Designing a minibinder against a Microbacteriaceae tail assembly chaperone

The target, a tail assembly chaperone from Microbacteriaceae or possibly one domain of it: MATRATKPAPAFTDADFDNWTEDDEDKAIAALAPDVKHIIVEKKFVGRFEDGVIVQLPLNITLDDLDALSESTENPVEQVKSMLRTIGGEDAVREFSAHNFTETLAMTTRFFDVFQRVAGAKLPES

The starting binder, 92 residues long: QLIAILIYYLAALLEIKKSGEITEEEIFERIEEFRKQGGLSDSIAEFLKDFAKNGMGYEELYDKLEKFSEKEQKSILKFLKELRKYVKKKNQ

Structure prediction before any mutation:
Amino acid sequence: MATRATKPAPAFTDADFDNWTEDDEDKAIAALAPDVKHIIVEKKFVGRFEDGVIVQLPLNITLDDLDALSESTENPVEQVKSMLRTIGGEDAVREFSAHNFTETLAMTTRFFDVFQRVAGAKLPES
Amino acid sequence: QLIAILIYYLAALLEIKKSGEITEEEIFERIEEFRKQGGLSDSIAEFLKDFAKNGMGYEELYDKLEKFSEKEQKSILKFLKELRKYVKKKNQ
Repeated sequence: MATRATKPAPAFTDADFDNWTEDDEDKAIAALAPDVKHIIVEKKFVGRFEDGVIVQLPLNITLDDLDALSESTENPVEQVKSMLRTIGGEDAVREFSAHNFTETLAMTTRFFDVFQRVAGAKLPES
Repeated sequence: QLIAILIYYLAALLEIKKSGEITEEEIFERIEEFRKQGGLSDSIAEFLKDFAKNGMGYEELYDKLEKFSEKEQKSILKFLKELRKYVKKKNQ
């Protein structure tokens, strides 16, 4: 007796493997690129995942906040989760974490790029 | 992300120096103490002294930090956090 209906996967043929080209691979990899976007509103980084889910991260944290953040973990994704929690609580962390790793990493990278540039705005002109 | 955190702390150091909460001489003393304890290489100590004395624009700072290894970047972070503890204790 089938438990839940398990749809048979399409069979792969030898031709699927033998005819795979570098062009096929490039196109497939490009299609997997995460499509995340962000805007900056007031003192917040506002990120949008490909599925339309919005997350908010603070850009105006204090040095004490930064101390606590950097002491707790060196993992940038975990650091972003900690900052997400300050605005949207555990629900925001859960929504962020439900996305695949490539999207969460891309979002994290975008945030720290902006964060870095905000910090740099206080530096003198050379 | 480590460079982002470093730039934040370094920008703050210049503000703390400008406000008078710490002097250039105190920064140099803290750098030398940390270096003598094995926490910083000579090249990193010279970089930090030059930065504290002269400041540095964003592009130059980024380029220099990027050239340090991850281990070296972590040693800079450790120093900056220790320096921040020093400033907080001094000003209690």

The site is mostly helical. On the target, Leu63 and Leu66 sit beside the acidic Asp64, Asp67, Glu71 and Glu74, while another stretch runs from Phe112 through Gln116 into a loop bearing Leu123 and Pro124. The binder lays helix 1 across both, with helix 5 facing the acids and helices 3 and 4 near Leu123. Every structure and change in binding here comes from computation, and none has been observed experimentally. Each candidate is built on, and compared with, the best design so far, called the template.

1. With isoleucine 5 to phenylalanine, the binder is predicted to end up binding about as well as before. Ile5, on helix 1, rests on the target's Leu66, and the ring extends this to Leu69, Ser70, Gln79, Phe112 and Phe115. An aromatic group suits that largely nonpolar patch, yet the wider contact brings no clear gain, and the mutation is not kept.

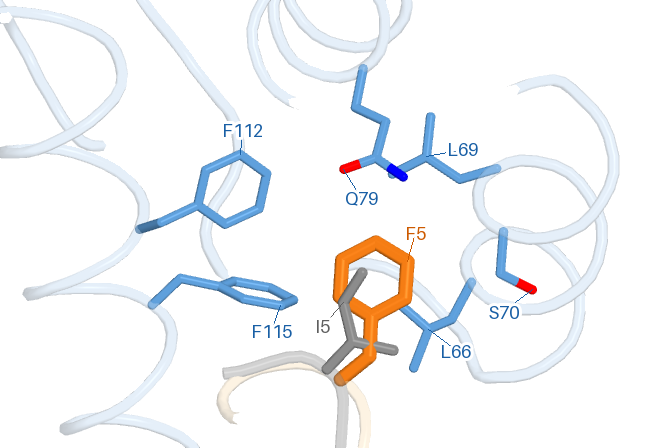
Isoleucine 5 to phenylalanine among target Leu66, Leu69, Phe112 and Phe115, with the old side chain gray, the new one orange and target residues blue. The close-ups each come from a single predicted structure, whose polar contacts are dashed; the text goes by what most predictions agree on, which may be fewer bonds.

2. In this binder, glutamine 1 to alanine makes little difference to predicted binding. At the binder's N-terminus, Gln1 hydrogen-bonds to the target's Gln79 and Glu74 backbone. Alanine gives up both bonds but still lies against Pro76 and Phe112, so those bonds appear dispensable. The template is unchanged.

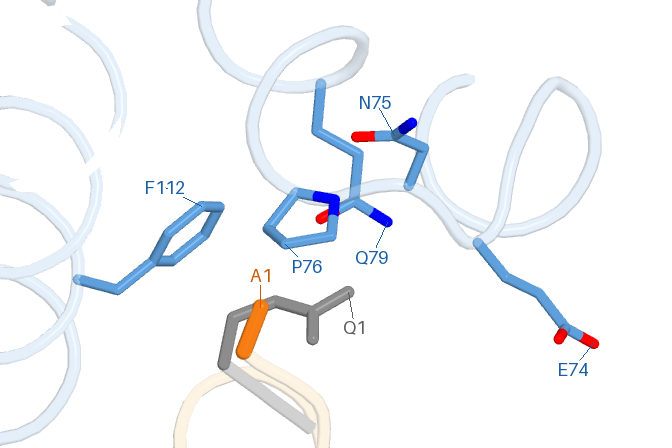
Glutamine 1 to alanine beside target Glu74, Pro76, Gln79 and Phe112.

3. A candidate with isoleucine 3 to valine, isoleucine 7 to serine and glutamate 15 to aspartate is expected to come out far behind the template. Of these helix 1 positions, 3 and 15 only graze the target. Ile7 lies against the target's Gln116 and Ala119, whereas the small, polar serine scarcely reaches Ala119. That lost packing is the likeliest cause, though it is not isolated.

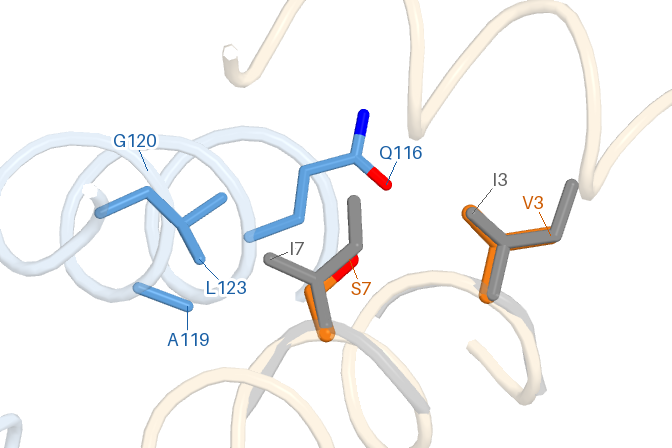
Isoleucine 7 to serine and isoleucine 3 to valine, with target Gln116, Ala119 and Leu123.

4. As for glutamine 1 to leucine, the binder ends up with weaker predicted binding. Leucine loses the hydrogen bonds and keeps the target's Pro76 and Phe112, just as alanine does. The contacts therefore don't explain why it fares worse.

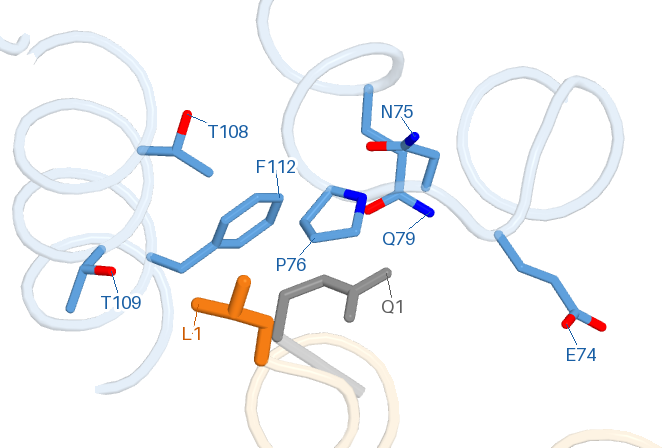
Glutamine 1 to leucine near target Pro76, Gln79 and Phe112.

5. Together, isoleucine 3 to methionine, tyrosine 58 to asparagine and lysine 81 to tyrosine reduce computed binding. Met3 stays peripheral. On helix 4, Asn58 keeps the target's Gly120 and Leu123 but loses the tyrosine's packing and hydrogen bond with Gln116. On helix 5, Tyr81 meets the target's Asp67 and Glu71, replacing a salt bridge to the latter with a hydrogen bond. Either loss could matter.

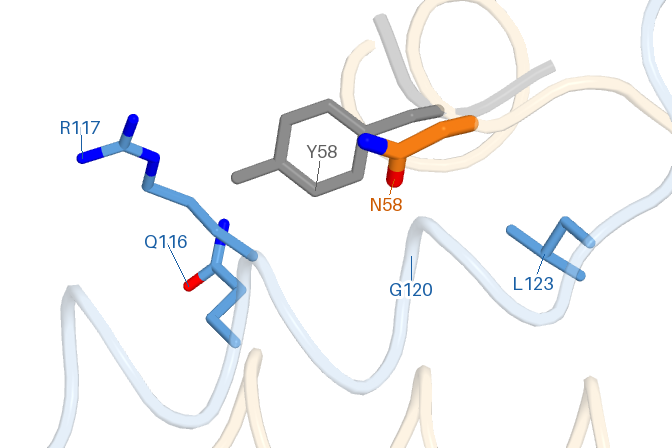
Tyrosine 58 to asparagine with target Gln116, Gly120 and Leu123.

6. If tyrosine 8 to histidine is tested, it is predicted to come out ahead of the template. Midway along helix 1, Tyr8 contacts the target's Leu63, Leu66, Phe115 and Ala119 and hydrogen-bonds to the Ile61 backbone. Histidine lets go of Leu63 and bonds to the Phe115 backbone instead, while the binder's Tyr9 gains a hydrogen bond to the target's Ser70. A slimmer polar side chain may settle more easily here. This candidate becomes the template.

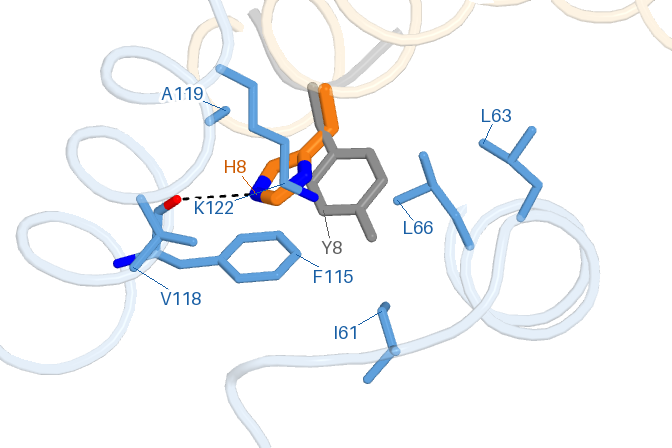
Tyrosine 8 to histidine among target Ile61, Leu63, Leu66, Phe115 and Ala119.

7. With arginine 84 to leucine, the binder is expected to end up binding worse. From helix 5, Arg84 lies on the target's Leu63 and forms salt bridges with Asp64 and Asp67. Leucine cannot pair with either acid and only brushes Leu63, which suggests that this spot needs a polar partner.

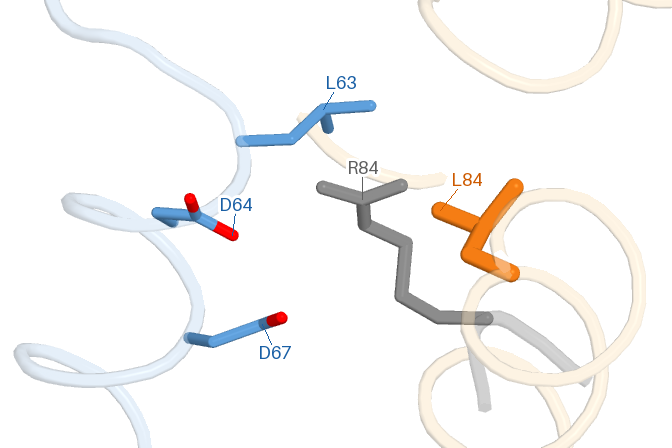
Arginine 84 to leucine opposite target Leu63, Asp64 and Asp67.

8. Isoleucine 3 to threonine leaves modelled binding essentially unaltered. Both side chains merely skim the target's Gln116, so there is probably little to gain or lose. The template keeps isoleucine.

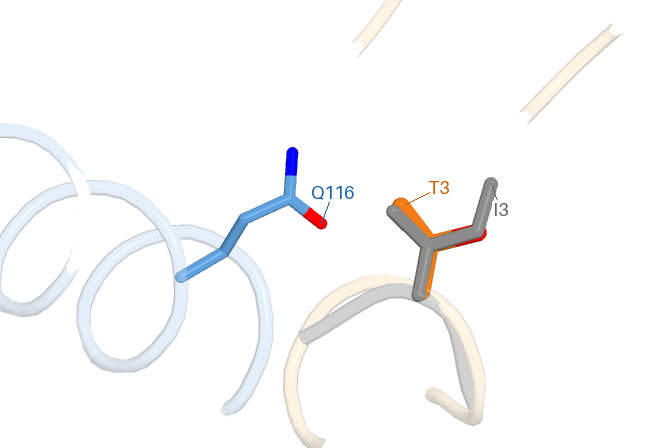
Isoleucine 3 to threonine near target Gln116.

9. Glutamine 1 to arginine should, by prediction, fall behind the template. Arginine still hydrogen-bonds to the target's Gln79 and touches Phe112, but leaves Pro76 and the Glu74 backbone. The binder's Lys74 also loses its salt bridge to the target's Glu74. Taken with leucine, this hints that bulky replacements fit poorly here.

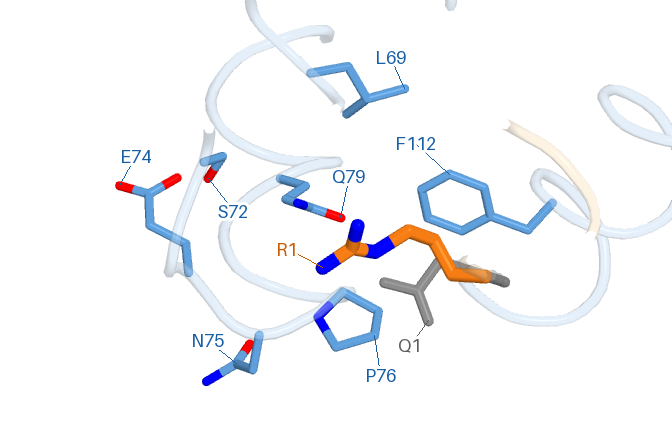
Glutamine 1 to arginine with target Glu74, Pro76, Gln79 and Phe112.

10. As for glutamine 1 to glycine, phenylalanine 51 to tyrosine and tyrosine 58 to isoleucine, the binder ends up with far weaker predicted binding. Gly1 hardly reaches the target, while Tyr51, on helix 3, still meets the target's Leu123. Ile58 loses the target's Gln116, as asparagine did, and the binder's Ile7 and Leu14 slip off the target's Ala119 and Pro124. Several attachments loosen at once, so the blame cannot be assigned.

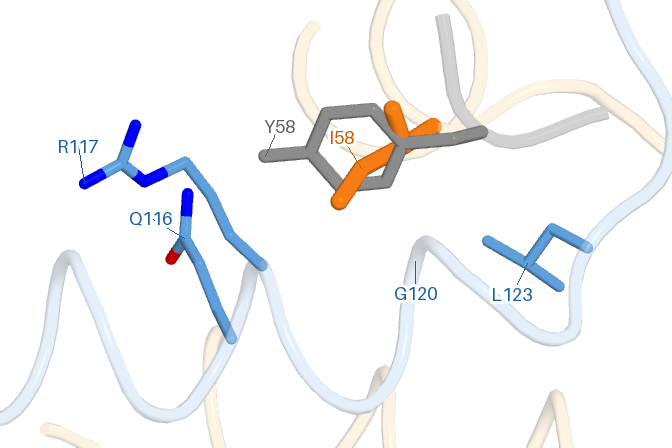
Tyrosine 58 to isoleucine with target Gln116, Gly120 and Leu123.

11. In this binder, leucine 14 to arginine, isoleucine 16 to valine and methionine 56 to leucine lower predicted binding. Leu14, on helix 1, covers the target's Pro124, and arginine finds no stable partner. Val16 loses a faint touch on the target's Leu63, and loop position 56 remains marginal. Uncovering the nonpolar proline is a plausible cause, though other contacts shift too.

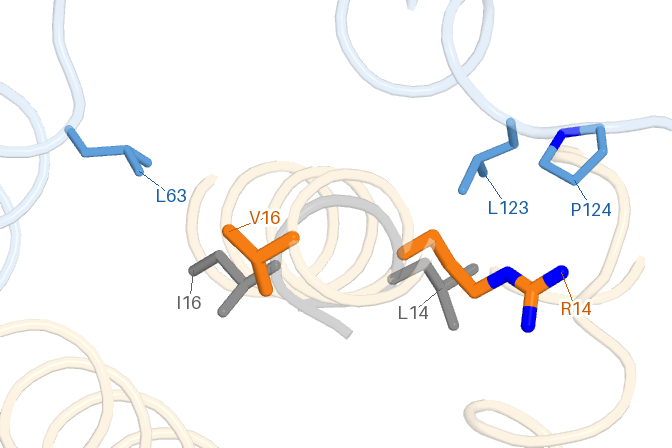
Leucine 14 to arginine and isoleucine 16 to valine, with target Leu63, Leu123 and Pro124.

12. Lysine 85 to phenylalanine is expected to come out level with the template. Neither residue at this helix 5 position engages the target consistently, which presumably explains why so different a side chain is tolerated. It is not carried forward.

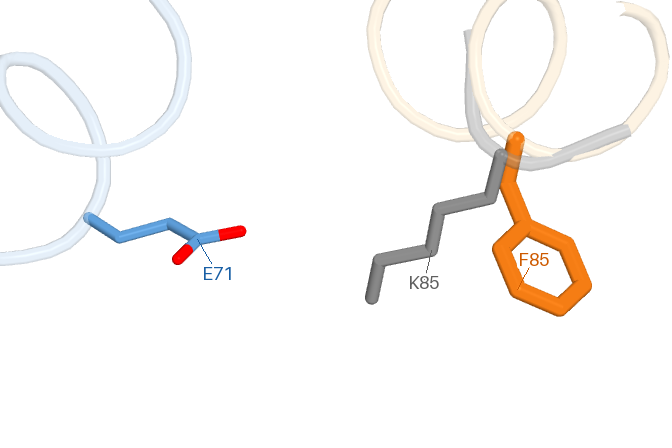
Lysine 85 to phenylalanine, shown with target Glu71.

13. With isoleucine 5 to phenylalanine, leucine 14 to tryptophan and arginine 84 to histidine, the binder is predicted to bind about as well as before. Phe5 again spreads from the target's Leu66 toward Phe112, and Trp14 keeps Pro124 covered. His84 loses the salt bridges but, unlike leucine, touches the target's Leu63 and Asp64 and hydrogen-bonds to Asp67. The mutations may each be neutral or may offset one another, and the template stands.

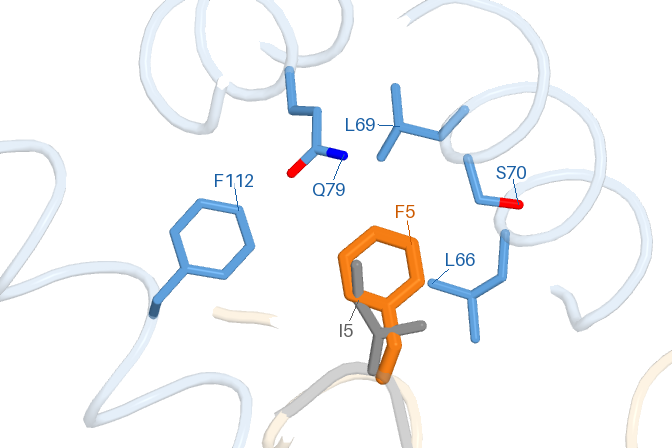
Isoleucine 5 to phenylalanine with target Leu66, Leu69, Ser70 and Phe112.

14. Combining alanine 4 to tyrosine, histidine 8 to glutamate and tyrosine 9 to lysine sharply reduces predicted binding. The candidate cannot be placed reliably on the target, so its contacts are unknown. In the template, Ala4 sits against the target's Gln116, His8 against Phe115, and Tyr9 against Leu66 while bonding to Asp67 and Ser70. Adding bulk and charges along this central face of helix 1 probably disrupts the fit.

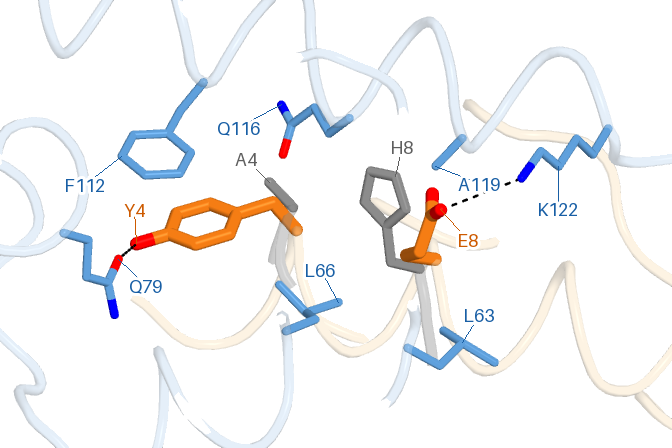
Histidine 8 to glutamate and alanine 4 to tyrosine, with target Leu66, Phe112, Gln116 and Ala119.

15. If glutamine 1 to alanine, isoleucine 5 to phenylalanine and isoleucine 7 to phenylalanine are tested together, they are expected to come out ahead of the template. Ala1 keeps the target's Pro76 and Phe112, and Phe5 fills the patch between Leu66, Leu69, Phe112 and Phe115. Phe7 keeps the target's Gln116 and exchanges Ala119 for Leu123. Broader nonpolar packing may outweigh the lost hydrogen bonds and a new approach between the binder's Glu70 and the target's like-charged Glu74. The first two mutations were neutral singly on the starting design, but Phe7 is never tested alone, so the credit goes to the set. All three enter the template.

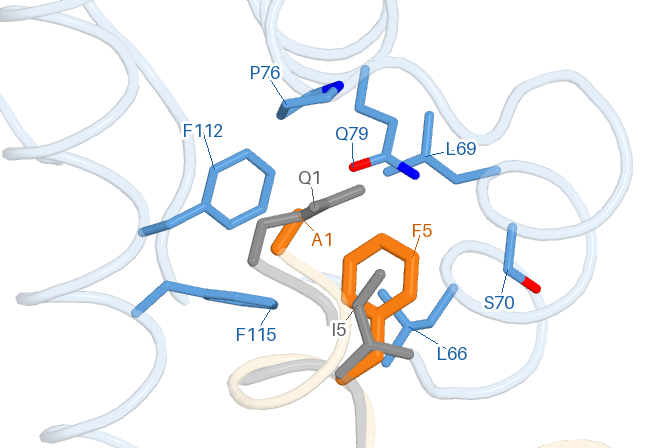
Isoleucine 5 to phenylalanine and glutamine 1 to alanine, with target Leu66, Pro76, Phe112 and Phe115.

16. As for histidine 8 to arginine, the binder ends up with much the same predicted binding. Arginine keeps the target's Leu66, Phe115 and Ala119 and adds Leu63, but makes no bond to the Phe115 backbone. That bond thus seems inessential, perhaps because the long, slender chain packs well enough. His8 stays.

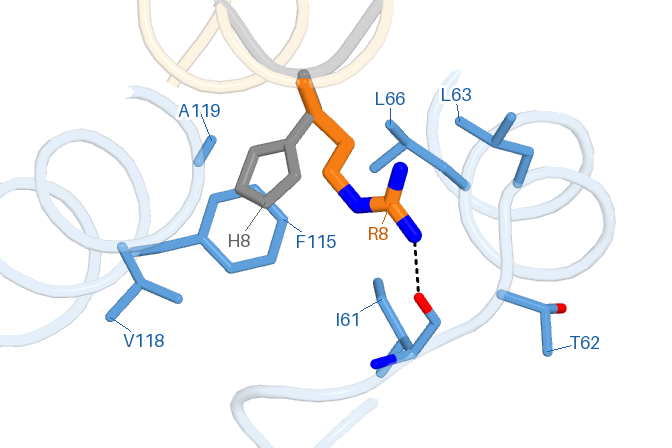
Histidine 8 to arginine among target Leu63, Leu66, Phe115 and Ala119.

17. Alanine 11 to tryptophan, methionine 56 to tyrosine and lysine 81 to asparagine together cut computed binding greatly. Ala11, on helix 1, lightly touches the target's Ala119, Lys122 and Leu123, whereas tryptophan lies on Lys122 alone. Tyr56 stays marginal. Asn81 loses the lysine's salt bridge to the target's Glu71 and hydrogen bond to Ser70. The lost charge pair, the bulk at position 11, or both may be responsible.

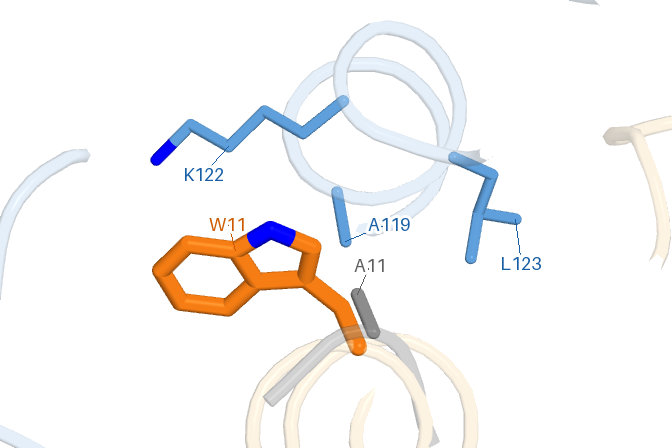
Alanine 11 to tryptophan beside target Ala119, Lys122 and Leu123.

18. A candidate with phenylalanine 7 to tryptophan, lysine 74 to tyrosine and arginine 84 to glutamate is predicted to trail the template by a wide margin. No dependable bound arrangement emerges, so we can reason only from the template. The binder's Lys74 and Arg84 pair with the target's Glu74, Asp64 and Asp67. Those salt bridges would go, Glu84 would face like charges, and Trp7 might crowd the target's Gln116 and Leu123.

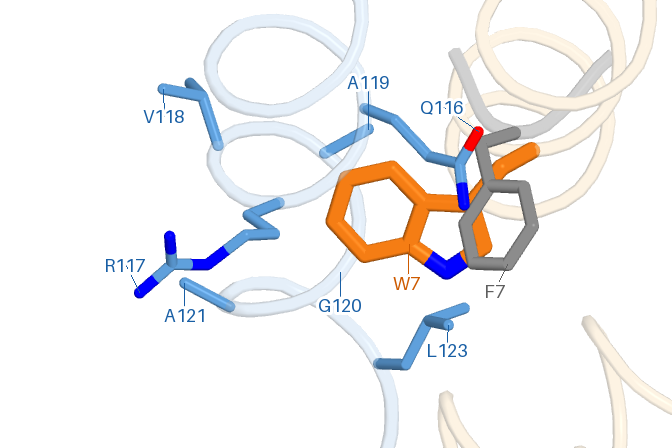
Phenylalanine 7 to tryptophan, laid onto the template's pose, with target Gln116, Ala119 and Leu123.

19. With histidine 8 to tyrosine, tyrosine 58 to lysine and tyrosine 62 to arginine, the binder is expected to end up binding far worse. Tyr8 reproduces the histidine's contacts, backbone bond included, although it was the poorer residue earlier. Lys58 keeps only the target's Gly120, losing Gln116 and Arg117, and position 62 on helix 4 just skims Gln116 either way. Losing Tyr58 is again a suspect, and the new positive charges may sit poorly near the target's Arg117.

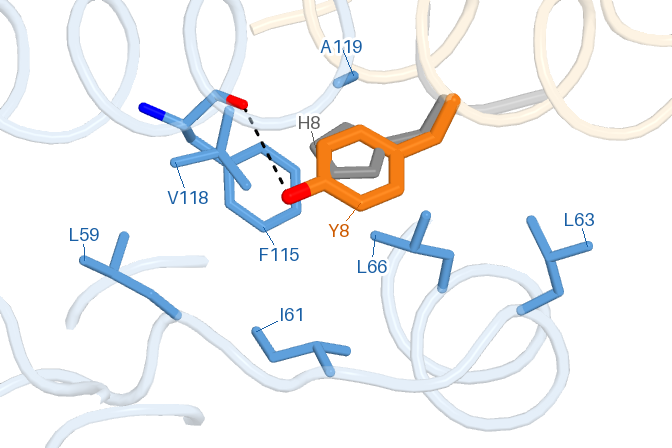
Histidine 8 to tyrosine among target Leu66, Phe115 and Ala119.

The best design is candidate 15, which carries glutamine 1 to alanine, isoleucine 5 to phenylalanine, isoleucine 7 to phenylalanine and tyrosine 8 to histidine. It is predicted to bind far better than the starting design, with a confidently modelled interface.

Its sequence: ALIAFLFHYLAALLEIKKSGEITEEEIFERIEEFRKQGGLSDSIAEFLKDFAKNGMGYEELYDKLEKFSEKEQKSILKFLKELRKYVKKKNQ

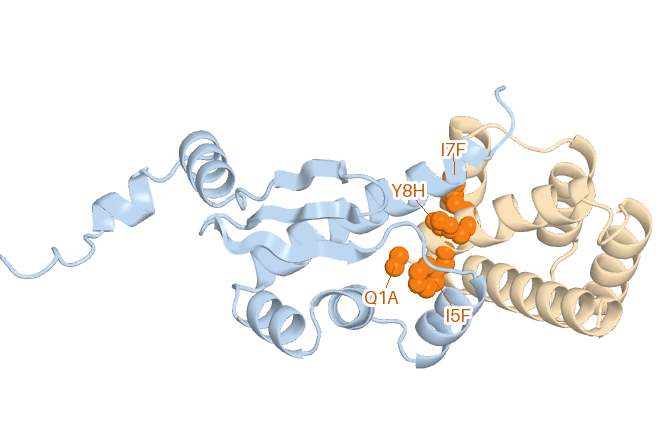
The whole final complex, with the target pale blue, the binder pale orange and the side chains that differ from the start as orange spheres.

The predictions favor a binder whose first helix fits closely along the target's nonpolar surface. That means alanine at position 1 together with phenylalanines at 5 and 7, the former near the target's Leu66 and Phe112 and the latter on Gln116 and Leu123. Position 8, against the target's Phe115, does best with histidine or arginine. The best design also keeps small residues at 4 and 11, Tyr9 on the target's Leu66 and Asp67, and a nonpolar side chain at 14 over Pro124.

Around that helix, the predictions favor Tyr58 reaching the target's Gln116, and the basic Lys74, Lys81 and Arg84 facing its acidic stretch. Only position 84 of these is tested alone, so the others rest on combined mutations. Binder positions 3 and 85 appear to offer little. The changes to avoid are leucine or arginine at 1 and leucine at 84, and, less certainly, a small polar residue at 7, replacing Tyr58, or putting an acid opposite the target's Asp64 and Asp67.